# Shaping a minibinder for 8-oxo-dGTPase

The target is an 8-oxo-dGTPase from Bacillota. Its binding site here consists of an exposed strand edge, a neighbouring strand and one side of a helix.

Target sequence: MQVIFYEFDVIDDEKLNFAVILTQYNDQWIYVKHKERQTWEIPGGRREPNESIENTARRELYEETGALTYNLSPLCVYSVKRGIDDESYGALYYSEVLELGPLPSVSEIGEIRIMQGLPSELTYPAIQPELYNKGLDKLYFRENK

Starting minibinder, 63 residues: MLYIAVLSKKTGELVATIYIQPNFKITEKTAERIVEFMYKKGYIDSEDKEEVLEFLLEAIEEQ

Backbone model:
Amino acid sequence: MQVIFYEFDVIDDEKLNFAVILTQYNDQWIYVKHKERQTWEIPGGRREPNESIENTARRELYEETGALTYNLSPLCVYSVKRGIDDESYGALYYSEVLELGPLPSVSEIGEIRIMQGLPSELTYPAIQPELYNKGLDKLYFRENK
Amino acid sequence: MLYIAVLSKKTGELVATIYIQPNFKITEKTAERIVEFMYKKGYIDSEDKEEVLEFLLEAIEEQ
Repeated sequence: MQVIFYEFDVIDDEKLNFAVILTQYNDQWIYVKHKERQTWEIPGGRREPNESIENTARRELYEETGALTYNLSPLCVYSVKRGIDDESYGALYYSEVLELGPLPSVSEIGEIRIMQGLPSELTYPAIQPELYNKGLDKLYFRENK
Repeated sequence: MLYIAVLSKKTGELVATIYIQPNFKITEKTAERIVEFMYKKGYIDSEDKEEVLEFLLEAIEEQ
């Protein structure tokens, strides 16, 4: 399994099937736990038919965190390669949430967590640390060094 | 209103977009948070806070 990164405009939009949103609130990161799982994830989800990838990000952010007002910035595209013919693409976004509301009633999320760094129990431990570290690199690391 | 576009006074360039969830009614607290966010990001000076807040509150009344 390999995670590969691309600049945002390099991959055709139609190939982007997932949006993942590195989400900050009060200088901490939001993680979500699905009702049927025991592990944490970065907010995000699958693109719906006839939906732009940006609208996927906005929809999933609300559905999974209850975010009411926020900015949203594209960071990059990533792919997950699991074999020779098994590669899927997603868009990585960053959001600063200004106002966080309750989870919508139909949300698949049972709990959210706001913390520094990454949780220890991740649903996708081979993928999500790579997304998190790449996101940090694009946001802060170079400007501060 | 689904978003607020923040433009630079100096360049006219779009520097940020603030999205607002559909069907969410913006409150005075929401407007205050937006103004403080813009100030922290350096988009506005402290002297501009009241003017921007009044603008947002008027937009809220039009919802």

All structures and outcomes here are model predictions, not experimental measurements.

The binder's second strand pairs with the target's backbone at Leu68 and Tyr70, while its first helix lies against the target's Glu96, Leu98 and Glu99. Every substitution is in the binder, and each variant is built on and compared with the best design so far.

## 1. Phe24 to His

Is Phe24 to His expected to keep, gain or lose binding? It is likely to gain, and is carried forward.

In the binder's loop, Phe24 rests against the target's Leu68, Thr69 and Glu99. Histidine gives up the threonine contact but hydrogen bonds to the glutamate, which probably prefers a polar neighbour.

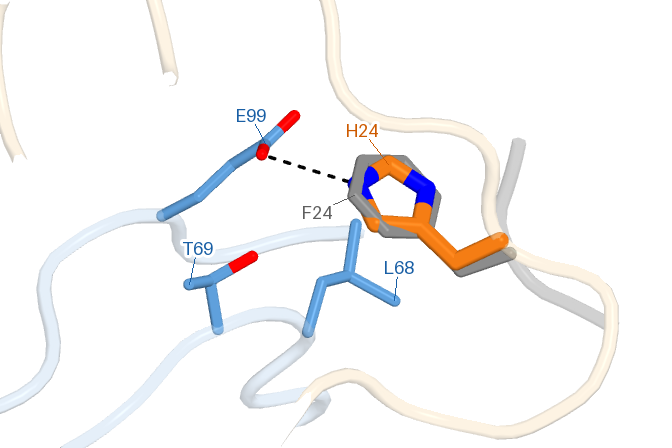
Phe24 to His beside Leu68, Thr69 and Glu99, with the old side chain gray, the new one orange and target residues blue. Dashes in these pictures mark polar contacts in a single prediction; only those that persist from model to model count as bonds in the text.

## 2. Positions 19 and 24

Do Tyr19 to Leu and His24 to Met diminish predicted binding? Yes, greatly.

The original side chains hydrogen bond to the target's Glu54 and Glu99, respectively, and neither replacement can donate such a bond. That may matter, but the variant cannot be placed reliably, so its contacts are unknown.

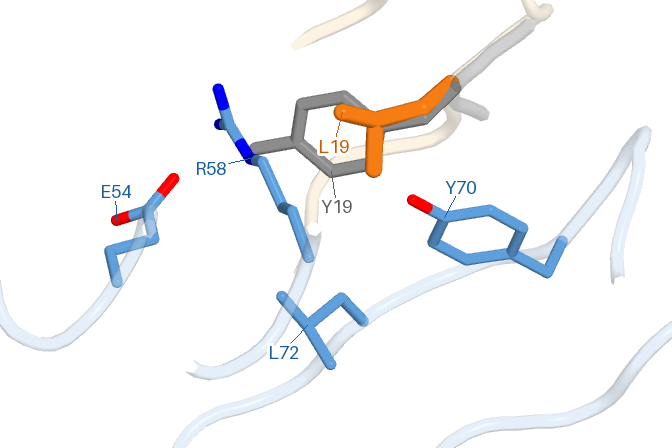
Tyr19 to Leu, with the target's Glu54, Arg58, Tyr70 and Leu72.

## 3. Positions 18, 19, 34 and 37

Are Ile18 to Gln, Tyr19 to Phe, Ile34 to Val and Phe37 to Gln positive, negative or neutral for predicted affinity? Strongly negative.

Tyr19 loses the hydroxyl that reaches the target's Glu54, and Phe37 the ring that covers the target's Asn71, Glu96 and Leu98. No dependable complex emerges to show which change matters.

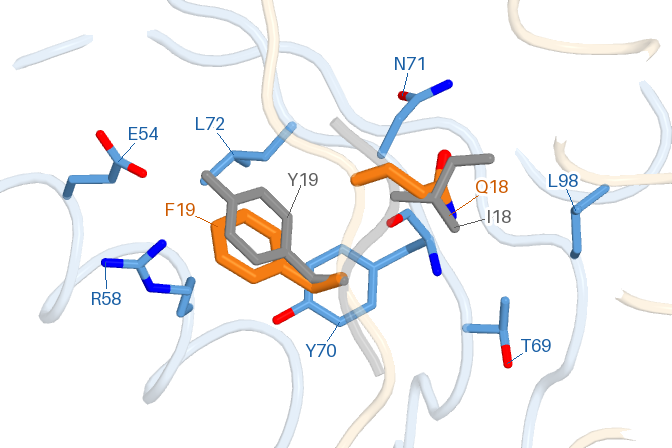
Tyr19 to Phe and Ile18 to Gln, near the target's Glu54, Arg58 and Thr69 through Leu72.

## 4. Positions 17, 18, 21 and 33

Is complex formation favoured or disfavoured by Thr17 to Ser, Ile18 to Val, Gln21 to His and Arg33 to Lys? It is predicted to be favoured, and all four stay.

Ser17 adds a backbone hydrogen bond with the target's Leu72, and this longer strand pairing may explain the gain. His21 preserves glutamine's contacts with the target's Tyr62 and Leu68, while Val18 and Lys33 only graze the surface.

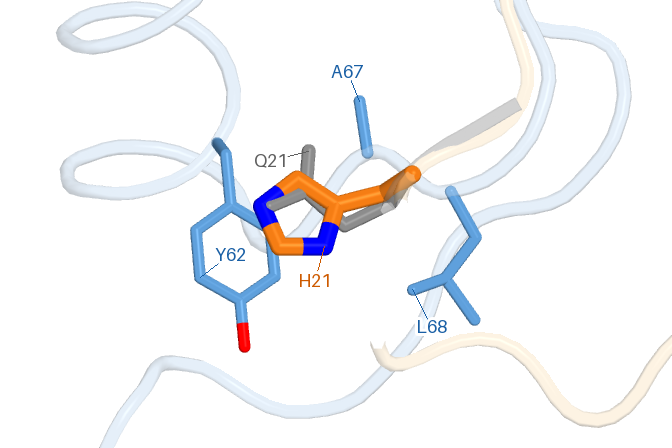
Gln21 to His beside the target's Tyr62, Ala67 and Leu68.

## 5. Positions 5 and 24

Would a variant with Ala5 to Pro and His24 to Lys bind better or worse? Better, by prediction, and both are kept.

Position 5 makes no lasting target contact either way. Lys24 turns the hydrogen bond with the target's Glu99 into a salt bridge, making charge pairing the likelier cause.

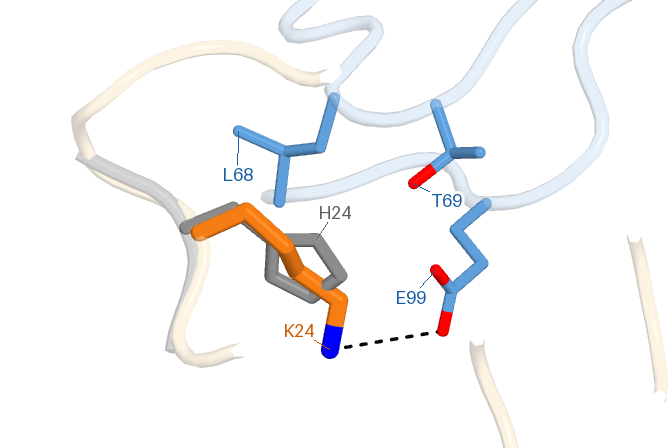
His24 to Lys beside the target's Leu68, Thr69 and Glu99.

## 6. Positions 19 and 41

Should we expect Tyr19 to Ser and Lys41 to Arg to keep, gain or lose binding? A loss is predicted.

Arg41 maintains the salt bridge to the target's Glu96. Ser19 retains tyrosine's hydrogen bonds but no longer presses against the target's Arg58 and Leu72, a plausible cost of its small size.

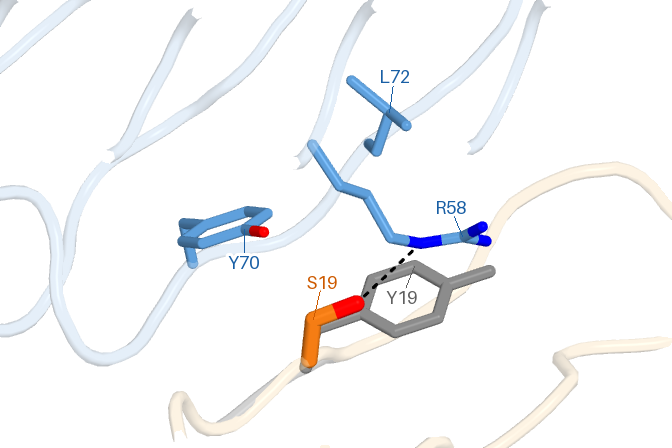
Tyr19 to Ser, with the target's Arg58, Tyr70 and Leu72.

## 7. Positions 1, 6, 16 and 59

Is predicted binding diminished by Met1 to Gly, Val6 to Leu, Ala16 to Gly and Ala59 to Gln? No, it is enhanced, and all four carry forward.

Leu6 brushes the target's Asn71, and Gly16 the target's Leu72 through Pro74; the other two make no steady contact. Elsewhere, the binder's Tyr3 and Lys33 gain contacts while Tyr19 and Lys24 lose some, leaving no clear explanation.

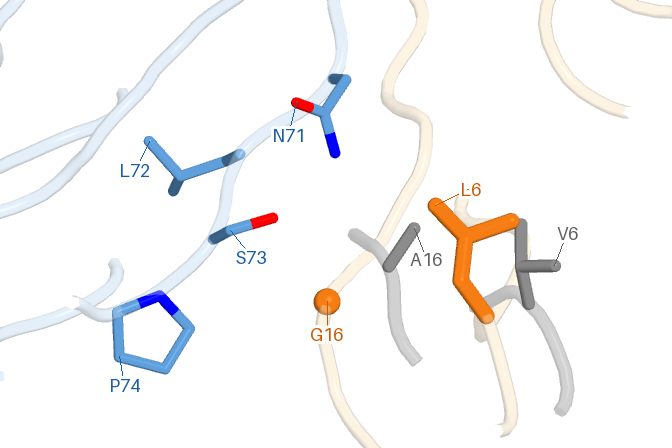
Ala16 to Gly and Val6 to Leu near the target's Asn71 through Pro74, with the old binder overlaid on the new pose.

## 8. Positions 20, 30, 54 and 61

How do Ile20 to Gln, Thr30 to Ser, Glu54 to Asn and Glu61 to Lys rate for predicted affinity? Negative, most likely.

Gln20 gains a hydrogen bond to the target's Thr69. Ser30 still bonds to the target's Glu99 but lacks threonine's packing, possibly contributing to the loss. The other two sit in the binder's second helix, without steady target contacts.

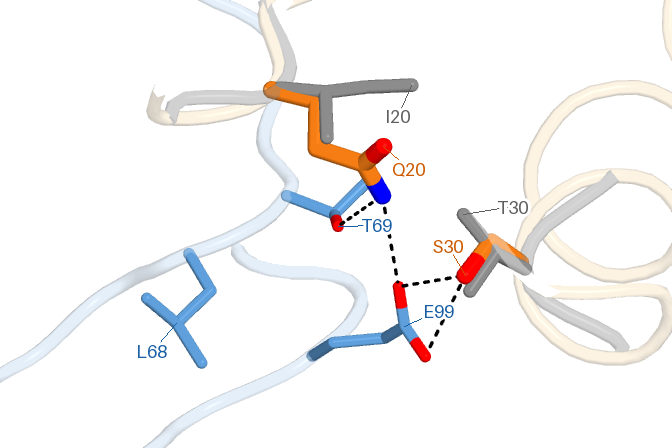
Ile20 to Gln and Thr30 to Ser, with the target's Leu68, Thr69 and Glu99.

## 9. Positions 17 and 18

Do Ser17 to Phe and Val18 to Tyr favour or disfavour the modelled complex? They strongly disfavour it.

Both rings find packing, Phe17 on the target's Glu54 and Tyr18 along the target's Thr69 through Asn71. However, the binder's Thr30 and Lys33 lose their hydrogen bonds to the target, suggesting that bulk on the strand unsettles the helix.

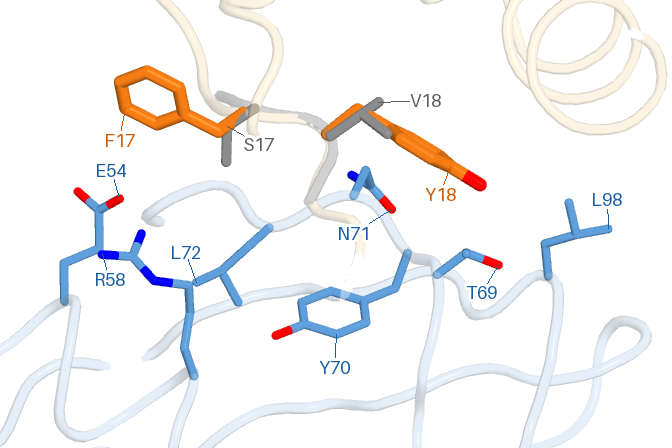
Ser17 to Phe and Val18 to Tyr, near the target's Glu54 and Thr69 through Leu72.

## 10. Positions 6, 15, 17 and 34

Would binding be better or worse with Leu6 to Ile, Val15 to Ala, Ser17 to Ile and Ile34 to Val? Far worse, the model predicts.

Ile17 keeps serine's backbone bonds. Positions 6 and 15 lose faint contacts, Val34 only skims the target's Thr69, and Lys33 loses its bond to the target's Leu98. These modest changes do not readily explain so large a drop.

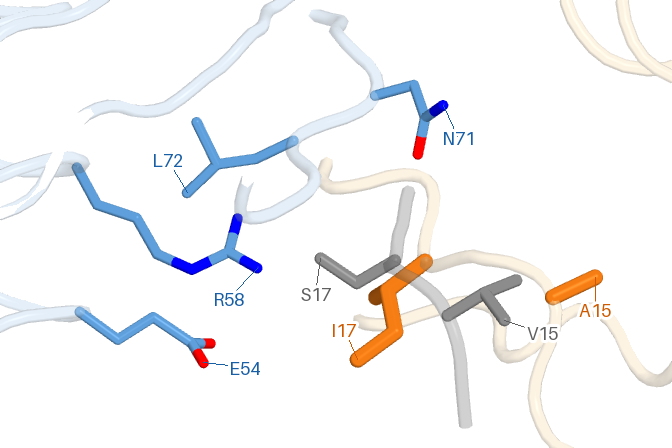
Ser17 to Ile and Val15 to Ala, with the target's Glu54, Arg58, Asn71 and Leu72.

## 11. Positions 17 and 24

Is a variant with Ser17 to Ala and Lys24 to Phe expected to keep, gain or lose binding? It is likely to lose a great deal.

Position 17 loses its backbone bond to the target's Asn71. Phe24 lies against the target's Leu68 and Glu99 but cannot replace lysine's salt bridge. Either loss could contribute.

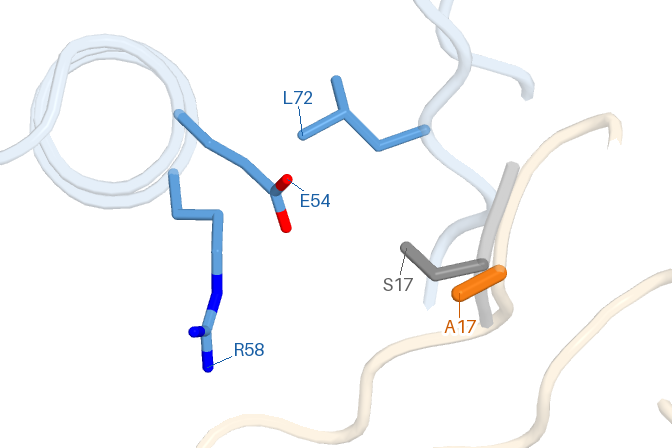
Ser17 to Ala, with the target's Glu54, Arg58 and Leu72.

## 12. Positions 6, 21, 37 and 41

Do Leu6 to Ile, His21 to Asn, Phe37 to Leu and Lys41 to His diminish computed binding? Yes, they do.

Asn21 and Leu37 keep their predecessors' partners, and position 6 loses only a glancing contact. His41 meets the target's Tyr94 but trades the salt bridge with the target's Glu96 for a hydrogen bond, perhaps a poorer match for that acid.

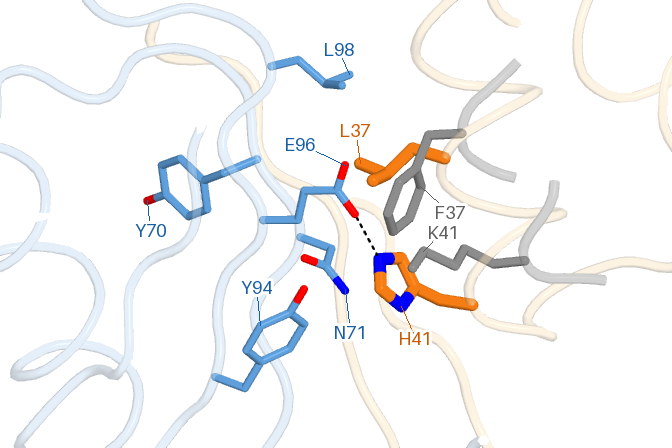
Phe37 to Leu and Lys41 to His, near the target's Asn71, Tyr94, Glu96 and Leu98.

## 13. Positions 16, 23, 24 and 41

Are Gly16 to Asn, Asn23 to Trp, Lys24 to Trp and Lys41 to Arg positive, negative or neutral for modelled affinity? Strongly negative.

Arg41 keeps its salt bridge, but the tryptophans replace polar links to the target's Tyr62 and Glu99 with packing. Asn16 bonds to the target's Leu72 and Ser73, while the binder's Ser17 loses both backbone bonds. Loop and strand probably both suffer.

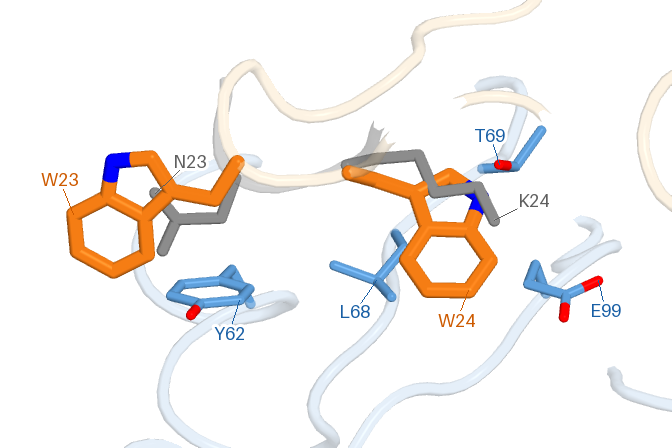
Lys24 to Trp and Asn23 to Trp, with the target's Tyr62, Leu68, Thr69 and Glu99.

## 14. Positions 23 and 24

Is complex formation favoured or disfavoured by Asn23 to Tyr and Lys24 to Arg? Disfavoured, in the prediction.

Arg24 reproduces lysine's contacts, including the salt bridge. Tyr23 leans on the target's Tyr62 without asparagine's hydrogen bond, making it the likelier, though unproven, cause.

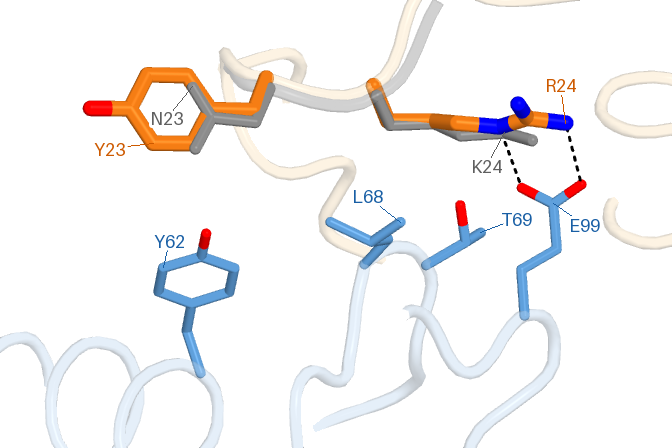
Lys24 to Arg and Asn23 to Tyr, with the target's Tyr62, Leu68, Thr69 and Glu99.

## 15. Positions 16, 24, 30 and 37

Would a variant with Gly16 to His, Lys24 to Ile, Thr30 to Tyr and Phe37 to Val bind the target better or worse than the best design so far? Much worse, by prediction.

Positions 24 and 30 both release the target's Glu99, Val37 retains only the target's Leu98, and the binder's Ser17 loses its strand pairing. New bonds, including those from His16 and Tyr30 to the target's Asn71 and Thr69, apparently cannot compensate.

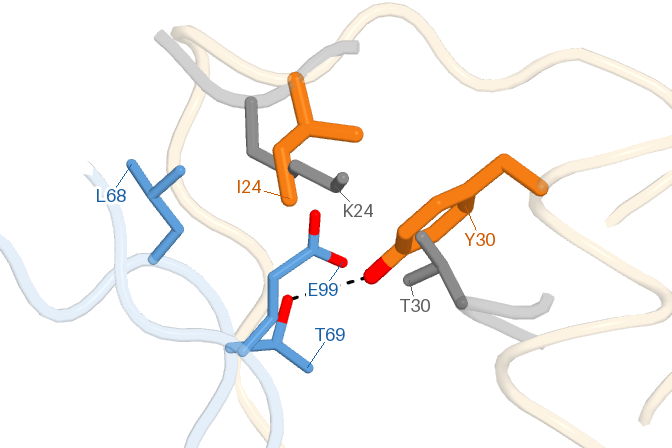
Lys24 to Ile and Thr30 to Tyr, with the target's Leu68, Thr69 and Glu99.

## 16. Positions 3, 19, 33 and 37

Are Tyr3 to Val, Tyr19 to Asp, Lys33 to Ala and Phe37 to Trp expected to keep, gain or lose binding? They likely keep it about level, so the best design so far stands.

Val3 still touches the target's Arg58, with which Asp19 now forms a salt bridge, and Trp37 adds a hydrogen bond to the target's Glu96. These gains may offset bonds lost at binder positions 30 and 33.

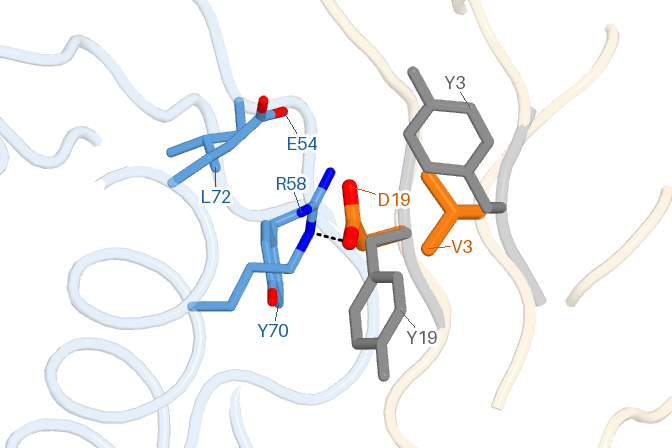
Tyr19 to Asp and Tyr3 to Val, with the target's Glu54, Arg58, Tyr70 and Leu72.

## What this target wants

The overall best is variant 7, which also carries the substitutions retained from variants 1, 4 and 5. It is predicted to bind far better than the start, with a confidently modelled interface.

Final sequence: GLYIPLLSKKTGELVGSVYIHPNKKITEKTAEKIVEFMYKKGYIDSEDKEEVLEFLLEQIEEQ

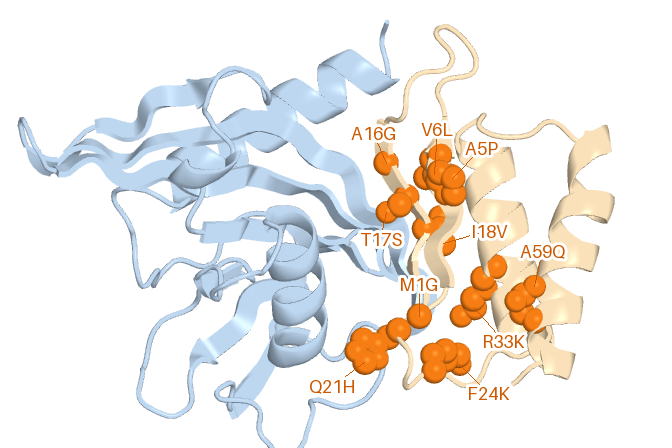
The final complex, with the target pale blue, the binder pale orange and side chains that differ from the start as orange spheres.

The predictions favour a binder whose backbone at positions 17, 19 and 21 pairs with the target's Leu72, Tyr70 and Leu68. Side-chain preferences are inferences, since most substitutions come in groups. Small, polar serine suits position 17. Tyrosine at 19 packs against the target's Arg58, though aspartate, pairing with that charge, appears tolerable.

In the loop, they favour Asn23 bonding to the target's Tyr62, and a hydrogen bond donor at 24, preferably lysine, facing the target's Glu99. Along the helix, they favour Thr30 for that same glutamate, an aromatic ring at 37 over the target's Asn71, Glu96 and Leu98, and a positive charge at 41 for the target's Glu96.

They argue against hydrophobic residues at 17 or 24, large rings at 23 and smaller side chains at 37. Extra packing is unlikely to help when it costs strand pairing or the polar links to the target's Glu96 and Glu99.